The binder covers an arginine-rich face of the ribonuclease P protein component from Ilumatobacteraceae. A helix and neighbouring strands present aromatic and aliphatic side chains and some exposed backbone, and the binder, a 73-residue minibinder, lays two helices across them.

Target: MIWRIRERDAFARLAREGSRIRTSSLWCTYLPDPGAEPPRLAFAIGRAVGPAVTRNRVRRRLRALLSTGVEPPPGWYLIGARPGVTELTFDQLRVELIALLAKIPSNSRTR

Starting binder: QEEEEEERRRFRTLREFERGAERWMEQMERELARFRRENPGASEEEEERLWFRLNNIYMRRMARRFEERLEEQ

Here is the predicted structure of the unmutated complex.
Amino acid sequence: MIWRIRERDAFARLAREGSRIRTSSLWCTYLPDPGAEPPRLAFAIGRAVGPAVTRNRVRRRLRALLSTGVEPPPGWYLIGARPGVTELTFDQLRVELIALLAKIPSNSRTR
Amino acid sequence: QEEEEEERRRFRTLREFERGAERWMEQMERELARFRRENPGASEEEEERLWFRLNNIYMRRMARRFEERLEEQ
């Protein structure tokens, strides 16, 4: 799959214009874009979450969930985690990620 | 050959964006911790609203940095 949009311009637009959504342990900034199929995913898991091993585990868990049917519509996504994310089991993380992505307007998928 | 170099550049740009956001999140969490100490009666909604306000500030700074690098090229 090939993304033809220049990455720096897309990231700048995502940061400036993206819609922001949240749950208790996760957040997301997103920019709908039919040309970003499959969805382009970026992760922000900062040092407040924990040491590198912990952050890599959170990142791997999120990727696994996003590849197994919890996939957002075409677009650019920055998905971040807060320190409380480390207290979640995998199933709890799945529930929270689903709740997060459910906040994306369905009109980007149905219209 | 040129497609491979472009792909590597895209990956570096993605990682630059991710690490930039991670750096600001660390500072943002410190500011949020200070807010909690100074405002122990604040609701969870108020804290989350502050969190999004700070996130927006830091993300706009990142957008400006990315835009400046585009103009330099």
């Amino acid at each position: 799959m090939i993304w033809r949009i220049r990455e720096r311009d897309a990231f700048a637009r995502l940061a400036r214009e993206g819609s922001r959504i949240r749950t208790s342990s996760l957040w997301c900034t997103y920019l709908p874009d039919p040309g970003a199929e499959p969805p382009r995913l970026a992760f922000a898991i900062g040092r407040a979450v924990g040491p590198a091993v912990t952050r890599n585990r959170v990142r791997r868990r999120l990727r696994a969930l996003l590849s197994t049917g919890v996939e957002p519509p075409p677009g650019w996504y920055l998905i971040g985690a807060r320190p409380g994310v480390t207290e979640l089991t995998f199933d709890q993380l799945r529930v929270e990620l689903i709740a997060l992505l459910a906040k994306i307007p369905s009109n980007s998928r149905t219209r | 050959q040129e497609e491979e170099e472009e792909e590597r550049r895209r990956f570096r740009t993605l990682r630059e964006f991710e690490r930039g956001a991670e750096r600001w999140m660390e500072q943002m969490e410190r500011e949020l911790a200070r807010f909690r100490r100074e405002n122990p009666g604040a609701s969870e909604e108020e804290e989350e609203r502050l969190w999004f306000r700070l996130n927006n500030i830091y993300m706009r700074r990142m957008a400006r940095r990315f835009e400046e690098r585009l103009e330099e090229q």

All structures and binding effects described here are computed predictions rather than measurements. Each step modifies the current lead, the best design so far, and is compared with it. Residues belong to the binder unless identified as the target's.

## Step 1: W51F

W51F raises predicted affinity and becomes the current lead. The tryptophan, in helix 2, packs against target W27. Phenylalanine keeps that contact and also meets target R22 and R82, suggesting that the smaller ring fits better among these side chains.

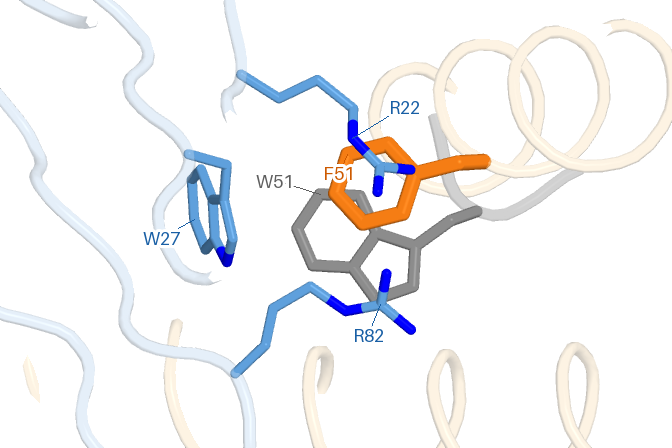
W51F beside target R22, W27 and R82, with the old side chain gray, the new one orange and target residues blue. Throughout, dashed lines are the polar contacts of just the one model drawn; the text goes by what most predictions agree on, which may be fewer bonds.

## Step 2: R9Y/F17Y

R9Y/F17Y ranks far lower. In helix 1, Y9 leaves target R4 and only grazes target R8. Y17 hydrogen-bonds to the backbone of target F11 but loses phenylalanine's packing against target L14 and A15. A hydroxyl may suit this nonpolar patch poorly, though neither change is tested alone.

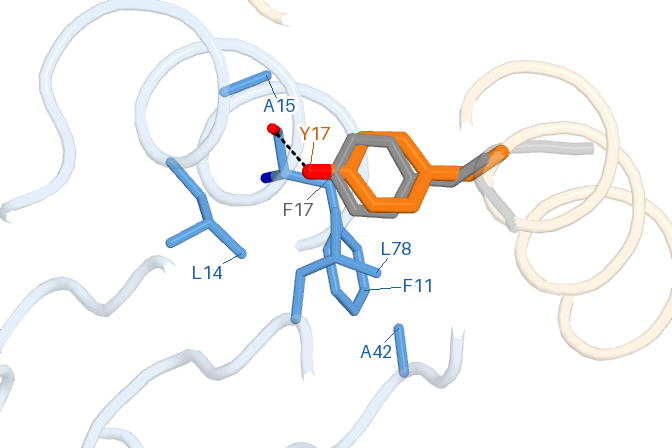
F17Y with target F11, L14, A15, A42 and L78.

## Step 3: E6D/E22M

With E6D/E22M, the modelled interface deteriorates sharply. Both changes, in helix 1, remove salt bridges: the shorter D6 loses target R4, and the uncharged M22 loses target R59. Methionine still lies against target I45 and G46, but cannot make glutamate's hydrogen bond to the I45 backbone. These polar losses plausibly contribute.

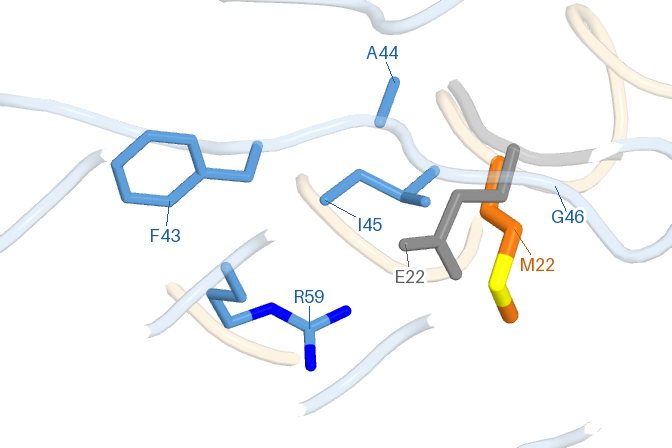
E22M with target F43, A44, I45, G46 and R59.

## Step 4: M59W/F66Y

M59W/F66Y underperforms badly in silico. W59, in helix 2, touches the same target A15, R20 and L78 as methionine, while Y66 keeps target F11 and exchanges target R8 for A12. The E16 salt bridge to target R8 disappears. Added bulk may disturb the fit, but the contacts do not clearly explain so large a drop.

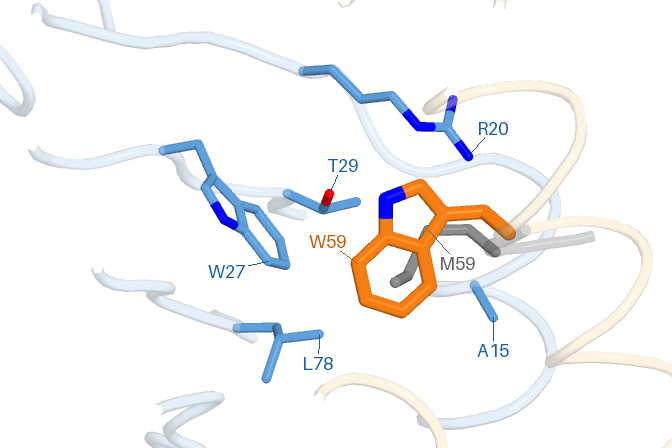
M59W with target A15, R20, W27, T29 and L78.

## Step 5: F51N

F51N is predicted to be strongly deleterious. Phenylalanine packs against target R22, W27 and R82, whereas asparagine merely brushes R22, and E29 also loses its salt bridge to target R82. This single change suggests that a small polar group cannot replace the ring's broad surface.

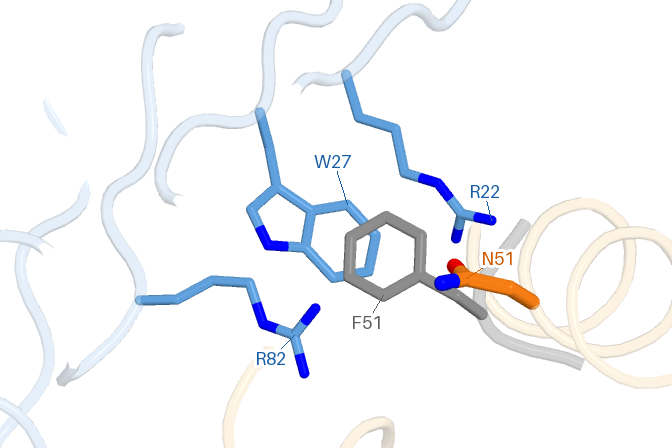
F51N with target R22, W27 and R82.

## Step 6: E29D

Predicted affinity falls with E29D. From helix 1, glutamate packs against target A48 and P83 and forms a salt bridge with target R82. Aspartate retains only A48. The charge is the same, so the missing methylene, and hence reach, is the likely cause.

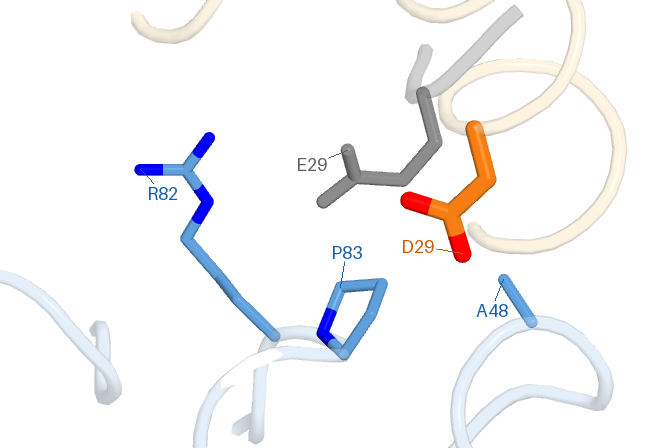
E29D with target A48, R82 and P83.

## Step 7: N55I

N55I ranks much lower. Asparagine, in helix 2, only skims target R20, W27 and T29, while isoleucine packs against W27. Despite that gain, helix 1 loses contacts with target R4, E7 and F11. The β-branched side chain may shift how the binder sits; its local contacts alone do not explain the result.

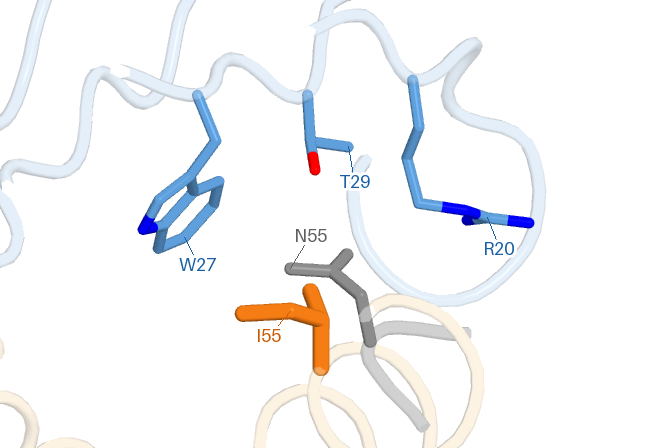
N55I with target R20, W27 and T29.

## Step 8: N55L/F66M

N55L/F66M outperforms the current lead in silico and replaces it, joining W51F. Leucine turns the glancing contacts of N55 into packing against target R20 and W27. M66 stays on target F11 and trades target R8 for A12. Leucine branches farther from the backbone than isoleucine and may fit better, but the credit belongs to the pair.

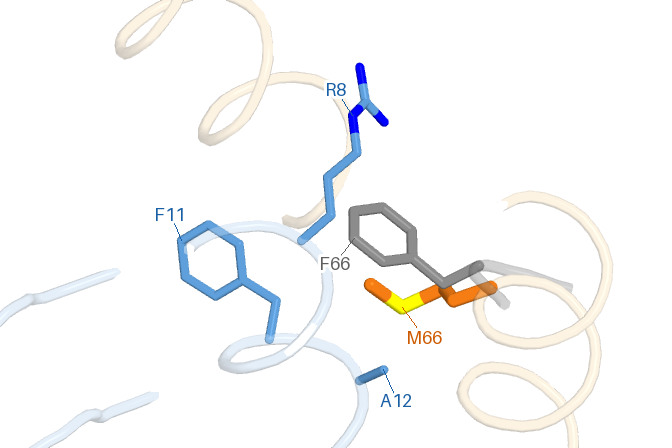
F66M with target R8, F11 and A12.

## Step 9: N56L

The modelled interface deteriorates with N56L. In helix 2, asparagine hydrogen-bonds to target R20, whereas leucine can only rest against it. The E16 salt bridge to target R8 is also lost. Although next to L55, this position appears to prefer a polar partner for the arginine.

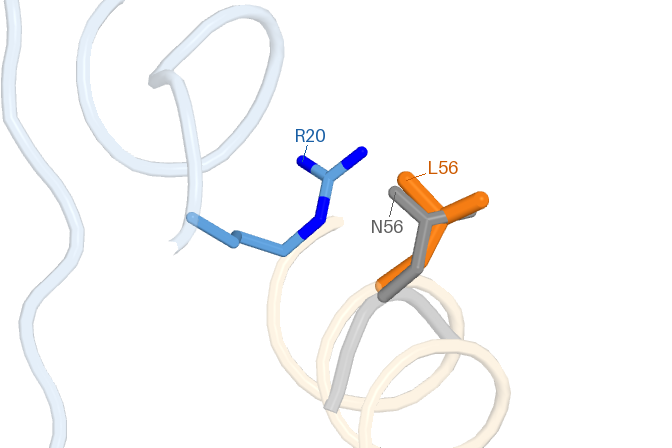
N56L beside target R20.

## Step 10: T13V/F51Y

T13V/F51Y is predicted to be roughly neutral, so the current lead stays. V13, in helix 1, adds target E7 and R8 to threonine's contact with target F11. Y51 keeps target W27 and R82 and hydrogen-bonds to W27, but leaves target R22. Meanwhile, E29 loses its salt bridge to target R82. Gains and losses may cancel.

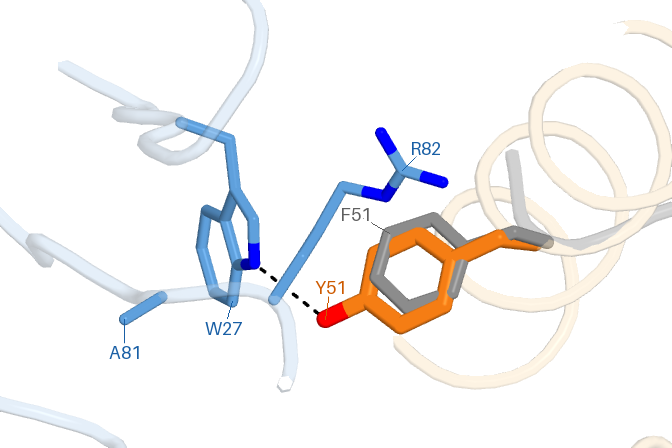
F51Y with target W27, A81 and R82, the old binder laid onto the new pose.

## Step 11: R36K/R60K

R36K/R60K is predicted to be beneficial, and both changes enter the current lead. R36, in helix 1, sits near the like-charged target R82, whereas K36 makes no lasting target contact. R60, in helix 2, hydrogen-bonds to the backbone of target R16 but also approaches its charge; K60 simply packs against it. Since lysine is also positive, any relief from repulsion probably comes from where the charges sit.

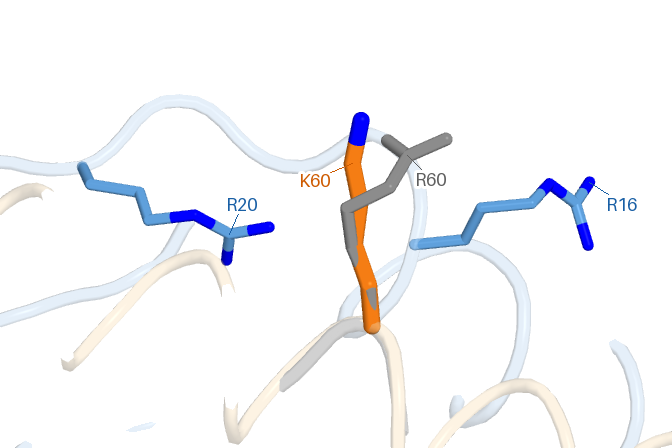
R60K with target R16 and R20.

## Step 12: R9H/R10I

R9H/R10I ranks lower. Both arginines pack against target W3, and R10 also makes a backbone hydrogen bond with target R40. H9 has no stable target contact, while I10 keeps W3 without the hydrogen bond. Even on this positive target, arginine can apparently be useful beside an aromatic ring.

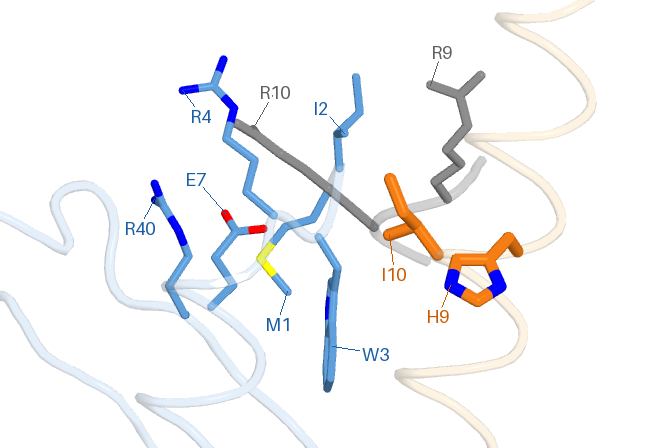
R9H/R10I with target M1, I2, W3, R4, E7 and R40.

## Step 13: L14N/F52D

Predicted affinity falls with L14N/F52D. N14, in helix 1, keeps target F11 but loses target A42. In helix 2, F52 spans target R20, I21 and R22, whereas D52 contacts only R22, forming a salt bridge. The new charge pair seemingly cannot repay the packing lost across both sites.

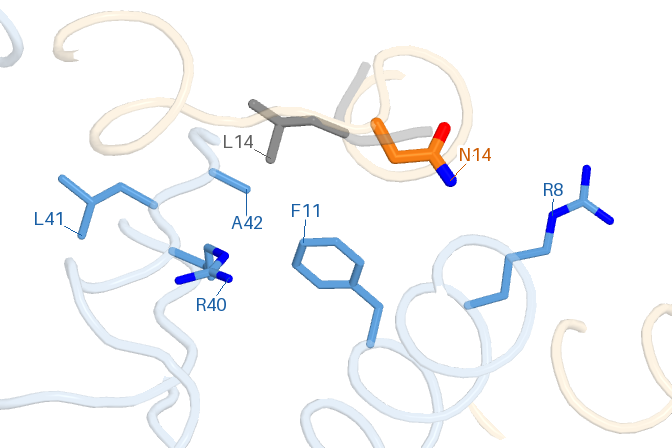
L14N with target R8, F11, R40, L41 and A42.

## Step 14: E22Q/M66H

E22Q/M66H is predicted to be strongly deleterious. Glutamine preserves the hydrogen bond to the target I45 backbone but loses the salt bridge to target R59 and the packing along target A44 to G46. H66 exchanges target F11 for R8. As in step 3, neutralizing position 22 accompanies a large drop, though again alongside another change.

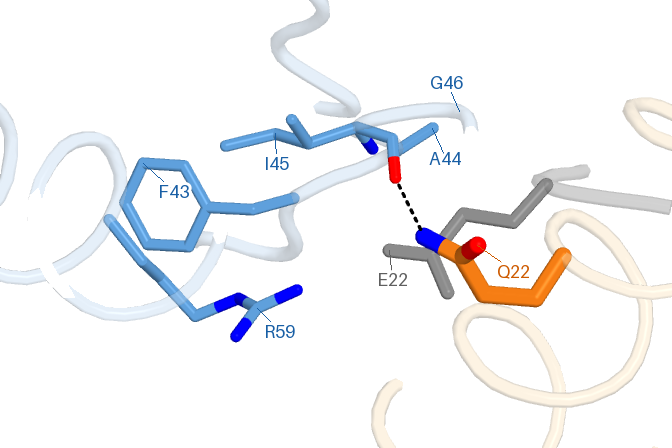
E22Q with target F43, A44, I45, G46 and R59.

## Step 15: T13M

T13M leaves predicted affinity about unchanged and is not kept. Threonine touches target F11, and the longer methionine also reaches target R4, E7 and R8. As with valine in step 10, wider contact brings no evident advantage, suggesting a tolerant position.

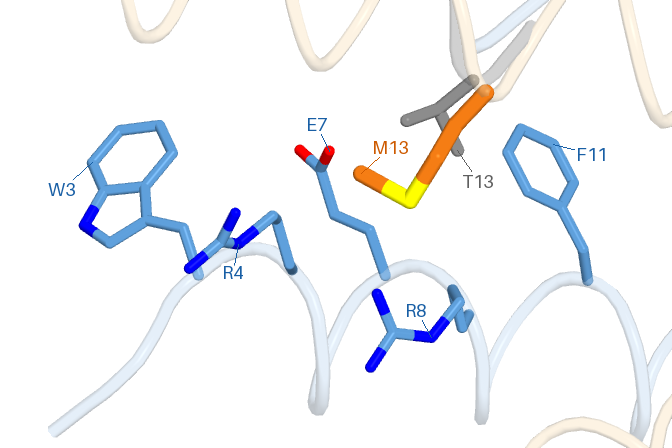
T13M with target W3, R4, E7, R8 and F11.

## Step 16: L14N/E47V

L14N/E47V ranks far lower. N14 again loses target A42, and R9 and R10 come off target W3. Neither glutamate nor valine at position 47, in helix 2, contacts the target consistently. The recurring loss implicates position 14, but valine could also matter by removing negative charge or weakening the helix.

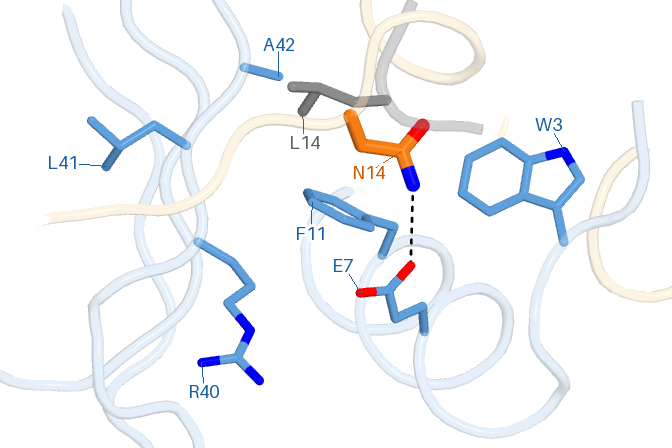
L14N with target W3, E7, F11, R40, L41 and A42.

## Step 17: M25L/F51A

The modelled interface deteriorates greatly with M25L/F51A. L25, in helix 1, retains methionine's contacts with target W27 and A44. A51 loses the ring's hold on target R22, W27 and R82, and W24 also leaves W27. Given step 5, removing the ring is the likelier cause.

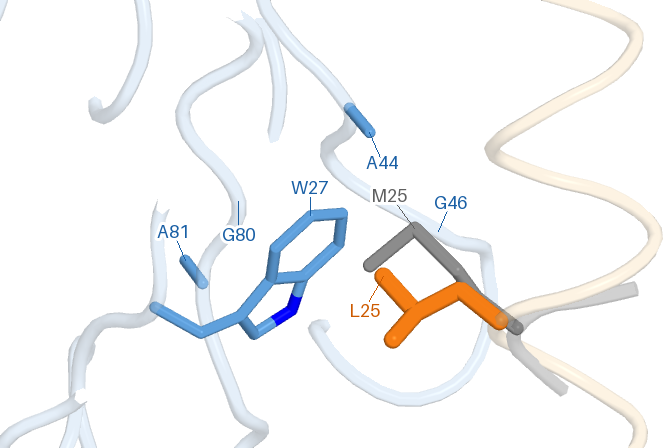
M25L with target W27, A44, G46, G80 and A81.

## Step 18: F51I/L55V

F51I/L55V underperforms by a wide margin in silico. I51 keeps target R82 but loses target R22 and W27, while V55 keeps W27 but loses target R20. Nearby F52 and M59 shed contacts too. Both replacements are smaller and β-branched, so hydrophobicity without the appropriate shape seems insufficient.

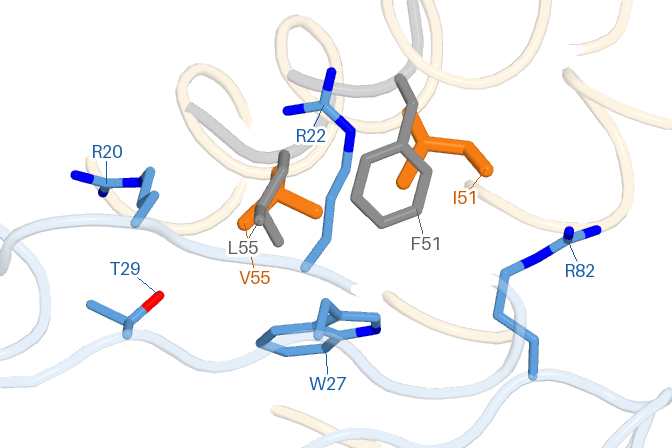
F51I/L55V with target R20, R22, W27, T29 and R82.

## The final design

The best design comes from step 11 and carries R36K/W51F/N55L/R60K/F66M. It ranks far higher than the starting binder, and its interface is predicted with confidence.

Final binder: QEEEEEERRRFRTLREFERGAERWMEQMERELARFKRENPGASEEEEERLFFRLLNIYMKRMARRMEERLEEQ

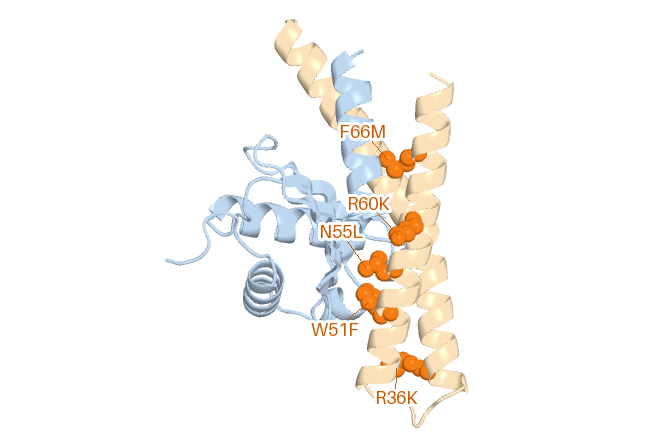
The final complex, target pale blue and binder pale orange, with side chains that differ from the start as orange spheres.

## What this target wants

The predictions favor a well-fitted hydrophobic centre. Position 51 prefers an aromatic ring among target R22, W27 and R82, with phenylalanine ahead of tryptophan. F52, L55, M25 and M59 extend the packing around target R20 and W27, while L14, F17 and M66 cover target F11. Most preferences at these supporting positions rest on paired changes and are less certain.

Around this centre, the models favor polar groups with sufficient reach: E22 for target R59 and the I45 backbone, E29 for target R82, and N56 for target R20. E18 bonds to the target F43 backbone, and E16 and E67 pair with target R8 and R16, though these three glutamates are never varied. Arginines at 9 and 10 appear useful against target W3, lysines at 36 and 60 are preferred as a pair, and position 13 is tolerant.

The predictions argue against losing the ring at 51, β-branching at 55, shortening E29, neutralizing E22, and putting a polar residue at 14 or leucine at 56.